# Notebook: replacements in an 80-residue minibinder for a DUF488 domain protein

The surface covered by this binder was a mostly greasy groove with arginines along its edges. It belongs to a DUF488 domain-containing protein from an unclassified member of the Elusimicrobiota. Every structure and every outcome below was computed from predicted models and judged at the binding interface; nothing was measured.

Target sequence: MKARPIQVRRFKDAKGGYRVLASWRRPERAVREAKVDLWIPELAPRVGLMRSYRQGRIGWKELNELYACQLRSPEAQNLLKPLALLSVRRNMVLLCDCPGGTKCPNRVLIQELESCRRDGNFALKLHERDA

Starting design: MKLKAAENMLEAFLNAEDFGEKSTALLKGVAELSENGVPSEIIDEFLEKAIEFMRKYKDTEPSEEEIYELFKDLFEKLKQ

The two are predicted to dock like this:
């Protein structure tokens, strides 16, 4: 059986799954409306990084590289590894407010979560019971 | 130490000011349990309870007693 896919959905489209928000903006209404299951602002791209991208000072490729570097820090890894464990157990949905499925930093976050799942350094043997 | 990791996570939950701080406390606490050699089946059982707890209390604040109840089985299993 394949590993559970990690999905990206906008707030209005997210139904079901375990919904994770990696954003500096506080999601008080979305939490109240039962749309956000975990809010982890520390996993969001640094504010200056996103600002530079939106202002055209760096391109999409540079944003991906710098955000991946952020996510590989020990501090970020302490959050990503347990999140990767959860993604093995539950259908995980990363929430975004990106218009129309355009370029989204959550792709980088998915890549790093999938890397954590492949490394096997964190308790990913849970699926052995299904065989 | 396994018990100390669980105590640290409980304290972080009790001191959390909002849902984001509880979310972070959960993830960091699970990482600390793993680093201290807590078996994966114990972590997984706790995580299942904790993610449902987070859903239950997303728009209301849990009491300290409800937070202690979430951690009760974890502490019992770590004491063996």
């Amino acid at each position: 059986m394949k590993a559970r896919p990690i999905q990206v959905r906008r707030f209005k489209d997210a139904k079901g799954g375990y919904r994770v928000l990696a954003s500096w903006r506080r999601p008080e209404r979305a939490v109240r409306e039962a749309k956000v299951d975990l809010w982890i602002p520390e996993l969001a791209p640094r504010v200056g990084l996103m600002r530079s991208y939106r202002q055209g000072r760096i391109g999409w490729k540079e944003l991906n590289e710098l955000y991946a570097c952020q996510l590989r820090s020990p501090e970020a890894q302490n959050l990503l590894k347990p999140l990767a464990l959860l993604s093995v157990r539950r259908n995980m949905v990363l929430l975004c407010d990106c218009p129309g499925g355009t370029k989204c930093p959550n792709r980088v976050l998915i890549q790093e979560l999938e890397s954590c799942r492949r490394d096997g350094n964190f308790a990913l043997k849970l699926h052995e019971r299904d065989a | 130490m396994k018990l100390k990791a669980a105590e640290n996570m409980l304290e972080a939950f009790l001191n959390a000011e909002d849902f984001g701080e509880k979310s972070t406390a959960l993830l960091k606490g699970v990482a600390e349990l793993s680093e201290n050699g807590v078996p994966s089946e114990i972590i997984d059982e706790f995580l299942e309870k904790a993610i449902e707890f987070m859903r239950k209390y997303k728009d209301t604040e849990p009491s300290e007693e409800e937070i202690y109840e979430l951690f009760k089985d974890l502490f019992e299993k770590l004491k063996q």

On the target, Val36, Leu38, Trp39, Ile40, Leu79, Pro82, Leu83, Leu85 and Leu86 supplied the greasy part. Arg26, Arg89 and Arg90 supplied positive charge, Asp37 a negative one, and Tyr18 an aromatic face. The starting binder met this surface mainly with its second and third helices. Phe19, Ser23 and Leu27 of helix 2 lay along the greasy groove, while Asp44, Glu48, Ile51, Glu52 and Arg55 of helix 3 faced the charged side. This design was the first baseline.

1. The first variant carried E48S in helix 3 and K58Q in the loop after it. It was expected to be a weaker binder, so the baseline stayed. Glu48 had formed salt bridges with the target's Arg89 and Arg90, whereas Ser48 only grazed Arg90. Lys58 had paired with Asp37; Gln58 instead hydrogen-bonded to the backbone of Val36 and, through its own backbone, to Arg26. The whole pose also shifted. One likely factor was that serine has no charge to offer the two arginines.

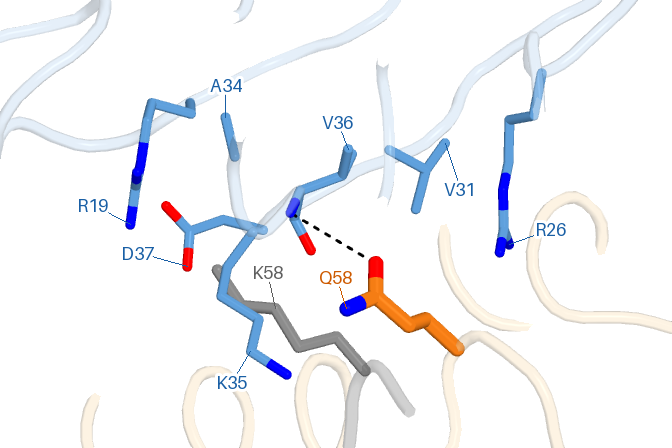
Close-up of K58Q, with the old side chain gray, the new one orange, and the target's Arg19, Arg26, Val36, Asp37 and neighbors blue. Throughout, dashed lines are the polar contacts of just the one model drawn; only those that persist from model to model count as bonds in the text.

2. Next came S23K in helix 2 with E48K in helix 3. The variant was expected to be a much weaker binder, and the baseline was kept. Ser23 had rested against Leu38 and Trp39 and hydrogen-bonded to the backbone of Trp39; Glu48 had bridged Arg89 and Arg90. With both lysines in place, the model gave no placement that could be trusted, so no new contacts can be described. Lysine at 48 probably repelled the two arginines, since all three are positive.

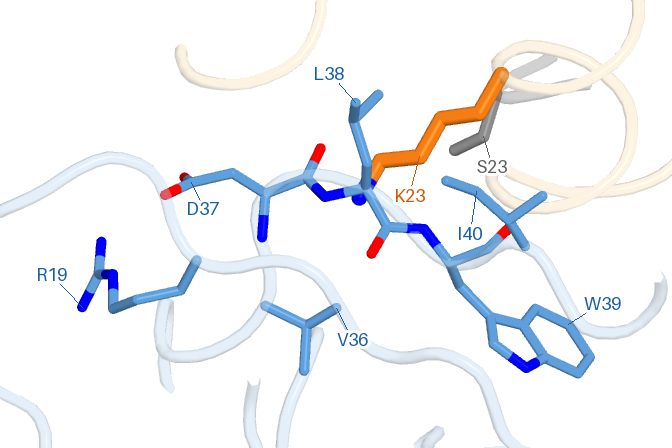
Close-up of S23K, the variant laid onto the earlier design's pose, with the target's Val36, Asp37, Leu38, Trp39 and Ile40 among the residues drawn.

3. Four replacements were combined here: F19R, S23I and L27N in helix 2, and R55H in helix 3. Again a much weaker binder was expected, and the baseline did not change. Phe19 had covered Asp37, Leu38 and Trp39, and Leu27 had filled the pocket of Ile40, Leu79, Pro82 and Leu83. Arg55 had paired with Asp37, touched Tyr18 and hydrogen-bonded to the backbone of Gly17. No reliable pose emerged for the variant. Putting charged arginine and polar asparagine where greasy side chains had been may have contributed, though the four changes cannot be separated.

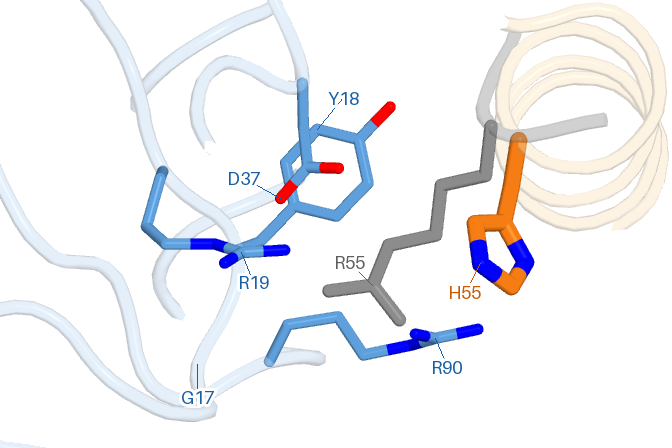
Close-up of R55H, the variant laid onto the earlier design's pose, with the target's Gly17, Tyr18, Arg19, Asp37 and Arg90.

4. This variant paired K28R with A31S, both in helix 2. It was expected to be a stronger binder and became the new baseline. Arg28 kept the contact with Leu79 that Lys28 had made. Ala31 had touched Asn78 and Pro82; Ser31 kept both and added a hydrogen bond to the backbone of Asn78. That extra bond, open to serine's hydroxyl but not to alanine, was a plausible source of the gain.

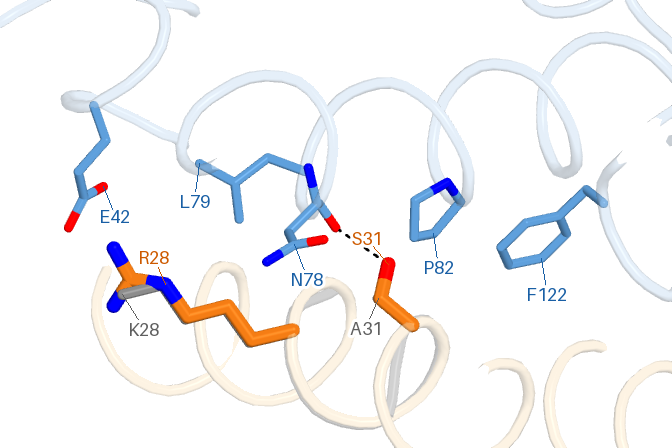
Close-up of A31S and K28R, with the target's Glu42, Asn78, Leu79, Pro82 and Phe122.

5. E45D and L47I, neighbors in helix 3, were tried on the new baseline. The result was expected to be a much weaker binder, and the baseline stood. Position 45 had no steady contact before or after. Leu47 had leaned on Leu85, while Ile47 leaned on Leu86 instead. Over in helix 2, Ser31 lost its contact and hydrogen bond with Asn78. That loss may have played a part, but the listed contacts do not fully explain so large a drop.

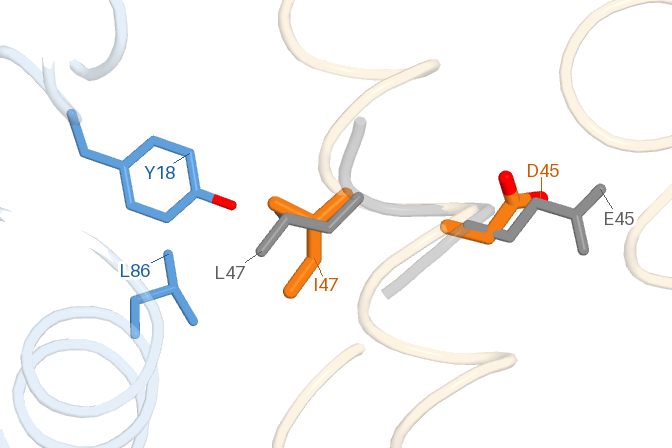
Close-up of L47I and E45D, the old binder laid onto the new pose, with the target's Tyr18 and Leu86.

6. Two more helix 3 positions changed together, through I51L and R55E. Expected to be a much weaker binder, the variant was set aside. Ile51 had touched Tyr18, Leu86 and Arg90, and its backbone had hydrogen-bonded to Tyr18; Leu51 kept only Leu86. Arg55 had held Asp37, Tyr18 and the backbone of Gly17, and Glu55 held nothing steadily. Glutamate and Asp37 are both negative, so repulsion probably replaced an attraction there.

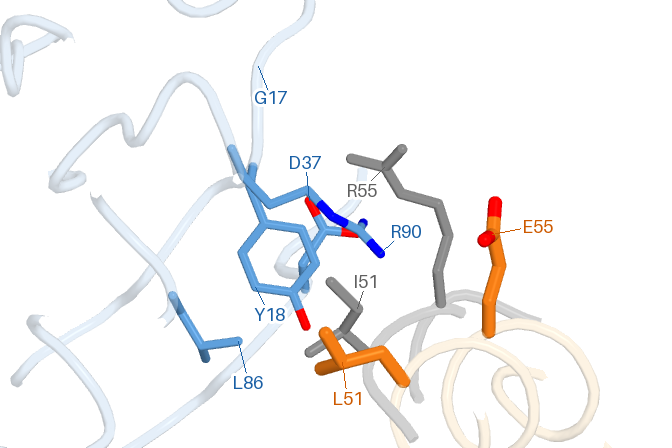
Close-up of I51L and R55E, with the target's Gly17, Tyr18, Asp37, Leu86 and Arg90.

7. The replacements were L27W and E35R, both in helix 2. A much weaker binder was expected, leaving the baseline in place. Leu27 had sat among Ile40, Leu79, Pro82 and Leu83, while Glu35 had only brushed Asn78. The variant had no dependable predicted pose. Tryptophan is far bulkier than leucine and may not have fitted the pocket, although E35R came with it.

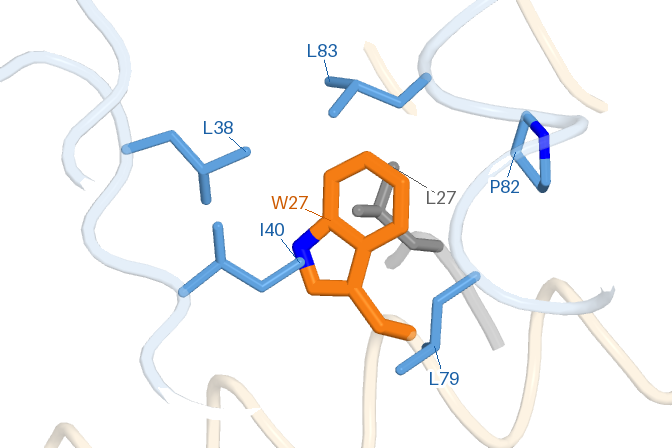
Close-up of L27W, with the target's Leu38, Ile40, Leu79, Pro82 and Leu83.

8. S34K near the end of helix 2 was joined by D44S in helix 3. The variant was expected to bind about as well as the baseline, which was retained. Lys34 kept the contact Ser34 had made with Phe122. Asp44 had formed a salt bridge with Arg89, while Ser44 only skimmed Leu85, Arg89 and Leu126. Perhaps that salt bridge had added little to the predicted binding.

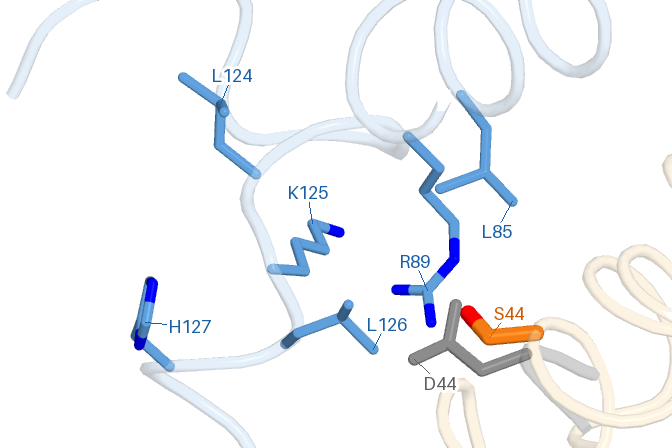
Close-up of D44S, with the target's Leu85, Arg89, Leu124, Lys125, Leu126 and His127.

9. Here S31V in helix 2 was combined with L47F, E48K and I51S in helix 3. This was expected to be a much weaker binder, and the baseline remained. Val31 kept Pro82 but lost the hydrogen bond to Asn78. Phe47 moved from Leu85 to Leu86, Lys48 lost the salt bridge Glu48 had made with Arg90, and Ser51 merely grazed Tyr18 and Asp37. The pose shifted as well. Ser51 was probably too small and polar to replace isoleucine's greasy contacts, but no single change can be blamed.

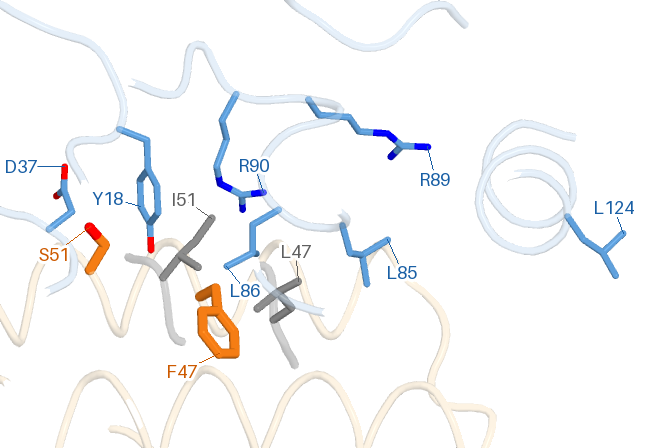
Close-up of I51S and L47F, with the target's Tyr18, Asp37, Leu85, Leu86, Arg89, Arg90 and Leu124.

10. L27F and E35D in helix 2 were tested with S40K and E48D in helix 3. The variant was expected to be a much weaker binder and was not carried forward. Phe27 kept all four of leucine's contacts and added Leu38, and Asp48 still paired with Arg90 while also reaching Arg89. Asp35 lost the faint touch on Asn78. Ser40 had rested on Leu124, whereas Lys40 barely met Leu85. These contacts do not explain the size of the drop.

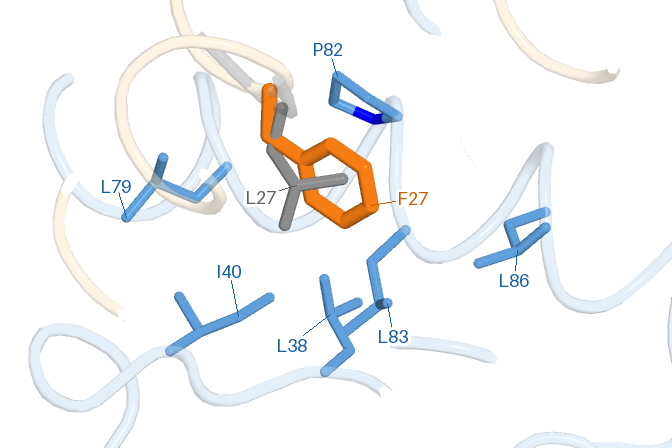
Close-up of L27F, with the target's Leu38, Ile40, Leu79, Pro82, Leu83 and Leu86.

11. L27W returned, this time with E52Y in helix 3. The pair was expected to be a weaker binder, and the baseline held. The binder settled in a different pose, with Trp27 against Ala84, Leu85, Val88, Arg117 and Gly120 rather than in leucine's usual pocket. Tyr52 made no steady contact, where Glu52 had bridged Arg90. Tryptophan's bulk may again have been a poor match for the original pocket.

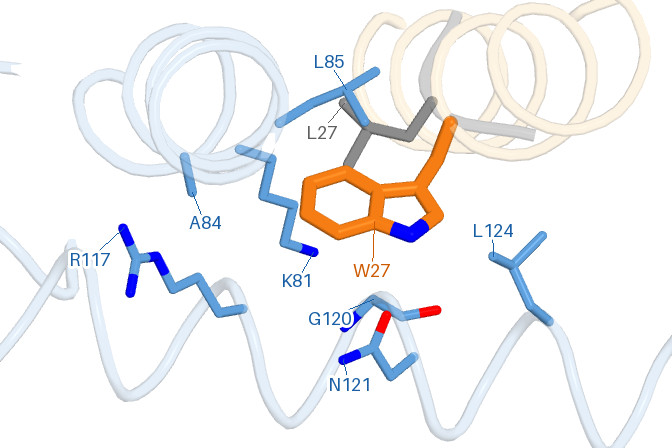
Close-up of L27W, the old binder laid onto the new pose, with the target's Ala84, Leu85, Arg117 and Gly120 among the residues drawn.

12. Helix 3 took both replacements, E52L and R55K. Once more a much weaker binder was expected, and the baseline was unchanged. Leu52 lost the salt bridge to Arg90. Lys55 lost the one to Asp37, along with the contact to Tyr18 and the hydrogen bond to the backbone of Gly17, and was left near the like-charged Arg19. Lysine is as positive as arginine, so charge alone was apparently not enough at position 55.

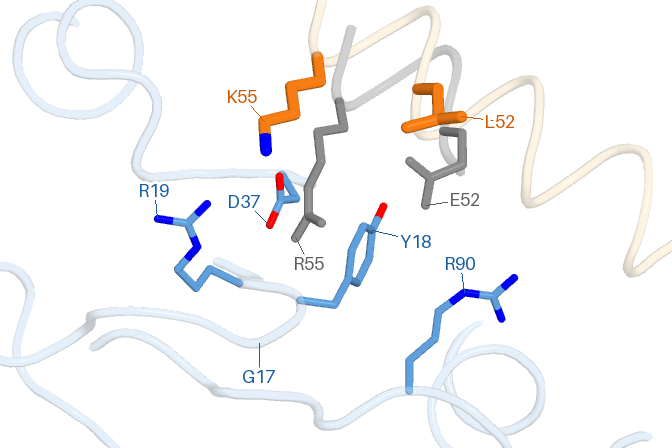
Close-up of R55K and E52L, with the target's Gly17, Tyr18, Arg19, Asp37 and Arg90.

13. R28M in helix 2 was paired with E52Y in helix 3. The variant was expected to be a much weaker binder, so the baseline stayed. Arg28 had rested on Leu79 and Glu52 had bridged Arg90; neither Met28 nor Tyr52 made a steady contact. The pose shifted too. Tyrosine, being uncharged, could not replace glutamate's salt bridge, but how much that mattered is unclear.

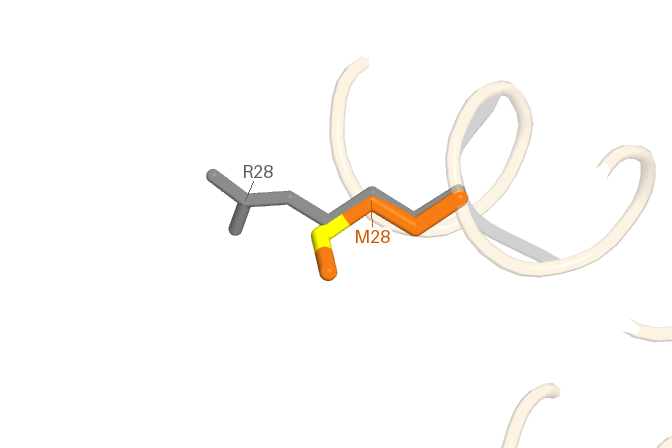
Close-up of R28M, the old binder laid onto the new pose, with no target residue near enough to be drawn.

14. Four positions changed: S31I and E35W in helix 2, L47I in helix 3 and K58R in the loop. This was expected to be a weaker binder, and the baseline persisted. Ile31 kept Pro82 but lost Asn78 and its hydrogen bond, while Trp35 gained a firm contact with Asn78. Ile47 moved from Leu85 to Leu86. Arg58 kept the salt bridge to Asp37 but no longer rested on Glu33. Isoleucine's side chain cannot hydrogen-bond, which may explain part of the loss.

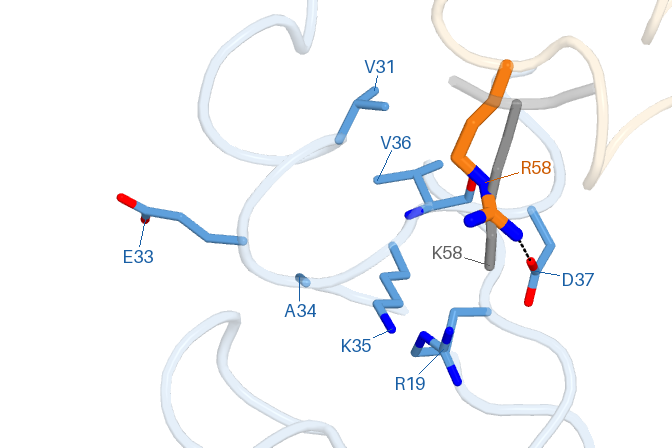
Close-up of K58R, with the target's Arg19, Glu33, Lys35, Val36, Asp37 and neighbors.

15. D18E, in the loop before helix 2, was tried with I51M in helix 3. The variant was expected to match the baseline, which was kept. Glu18 preserved the salt bridge to Arg26. Met51 preserved isoleucine's contacts with Tyr18, Leu86 and Arg90, as well as the backbone hydrogen bond to Tyr18. Both replacements kept the character of the original, one acidic and one greasy, which fits the level result.

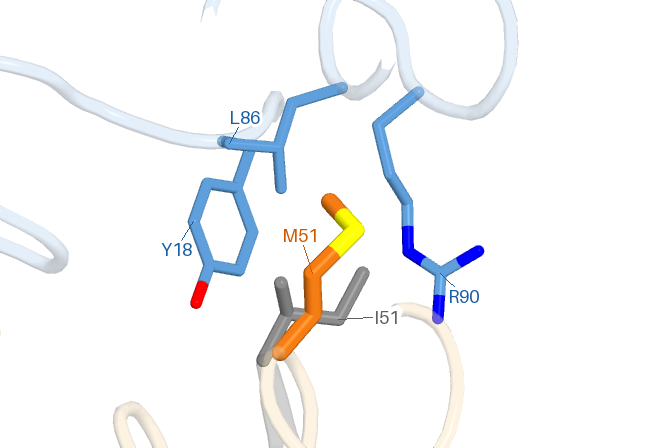
Close-up of I51M, with the target's Tyr18, Leu86 and Arg90.

16. F19L and S34A, both in helix 2, made up this variant. It was expected to be a stronger binder and became the baseline. Phe19 had covered Val36, Asp37, Leu38 and Trp39, while Leu19 kept only Val36 and Trp39. Ala34 stayed on Phe122 as serine had. Leucine remained greasy, as this patch seems to suit, but the contacts do not explain why the prediction improved.

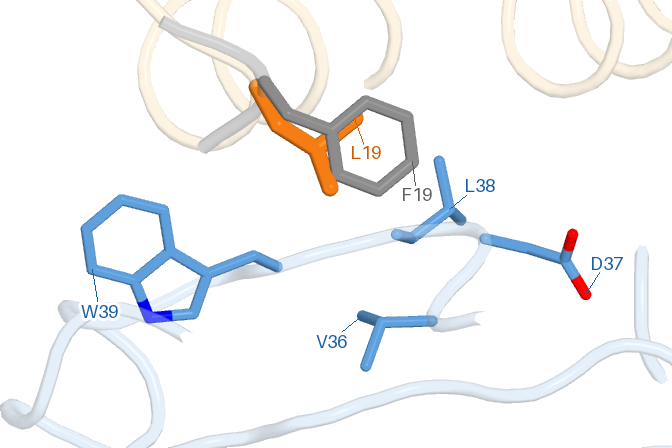
Close-up of F19L, with the target's Val36, Asp37, Leu38 and Trp39.

17. E35K in helix 2 was joined by K58A in the loop. No real change in binding was expected, and the baseline was retained. Glu35 had touched His127, while Lys35 hydrogen-bonded to Asn78. Lys58 had paired with Asp37 and met the target's Lys35 and its backbone; Ala58 barely reached Val36. Either Lys58 contributed little, or the new bond at position 35 offset its loss.

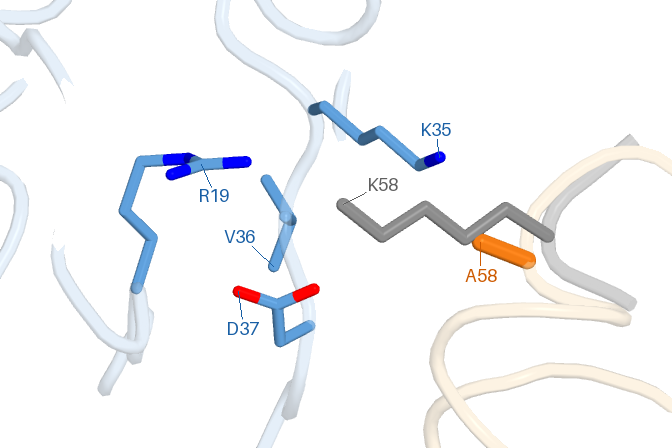
Close-up of K58A, with the target's Arg19, Lys35, Val36 and Asp37.

18. G20S and S23T in helix 2 were combined with D44V and E45D in helix 3. The variant was expected to be a stronger binder and became the baseline. Ser20 rested firmly on Trp39 and Pro41, which Gly20 had only brushed. Thr23 kept serine's contacts and hydrogen bond and added Ile40. Val44 gave up the salt bridge to Arg89 but touched Leu85, while Asp45 formed a new salt bridge to Arg89. Glu52 lost its own with Arg90, and Thr24 its hydrogen bond to Glu42. The added greasy contact and the preserved charge pairing may have outweighed those losses, though the four changes were never separated.

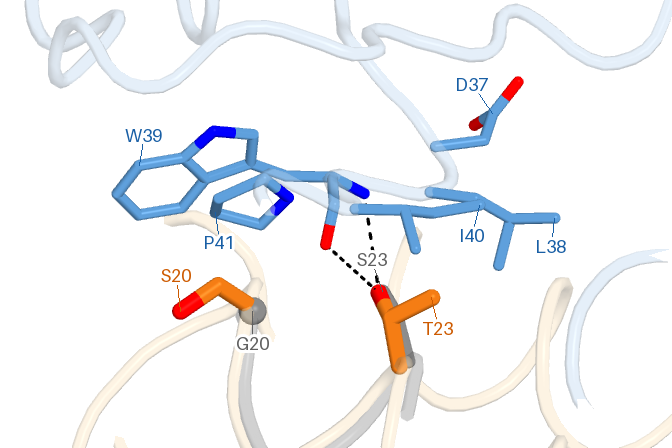
Close-up of S23T and G20S, with the target's Asp37, Leu38, Trp39, Ile40 and Pro41.

19. S20G reversed one earlier change and was paired with K58A. The variant was expected to bind about equally well, and the baseline stayed. Gly20 went back to brushing Trp39 and Pro41, and Ala58 lost every steady contact, including the salt bridge to Asp37. Asp18 gained Trp39, and Thr24 regained its hydrogen bond to Glu42. Those gains may have balanced the losses.

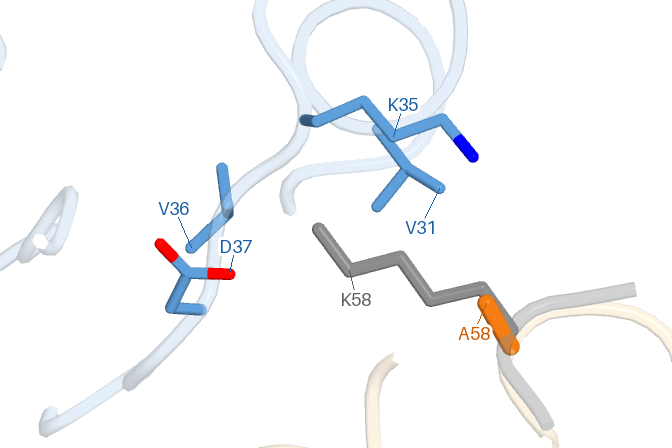
Close-up of K58A, with the target's Val31, Lys35, Val36 and Asp37.

The overall best was therefore the variant that combined G20S, S23T, D44V and E45D, built on the earlier K28R, A31S, F19L and S34A. It was expected to be a much stronger binder than the starting design, and its interface was modelled with confidence.

Final design: MKLKAAENMLEAFLNAEDLSEKTTALLRGVSELAENGVPSEIIVDFLEKAIEFMRKYKDTEPSEEEIYELFKDLFEKLKQ

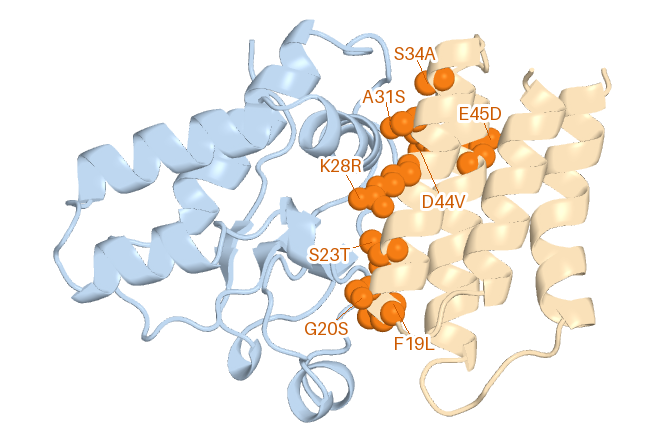
The whole final complex, target pale blue and binder pale orange, with the side chains that differ from the start as orange spheres.

Taken together, the predictions favored a greasy helix 2 lying along the target's Val36 to Ile40 and Leu79 to Leu83. Position 27 favored leucine: asparagine, phenylalanine and tryptophan all appeared in weaker variants. Position 19 favored a greasy side chain, and position 23 a small one with a hydroxyl, serine or threonine. Serine at 31 was favored for its bond to Asn78, which valine and isoleucine both lost.

On helix 3, the predictions favored arginine at 55, facing Asp37, Tyr18 and Gly17; histidine, glutamate and lysine all came in much weaker variants. Leucine at 47 and glutamate at 48 were also favored, the latter facing Arg89 and Arg90, where lysine is best avoided. Position 51 accepted isoleucine or methionine, but not evidently leucine or serine. An acid at 18 suited Arg26, and one at 45 suited Arg89 once valine held 44. Positions 20 and 58 looked more forgiving, since glycine and alanine there cost little. The value of Glu52 stayed unclear, because the best design lost its salt bridge. Most of these lessons rest on replacements made together, so they are leanings rather than proofs.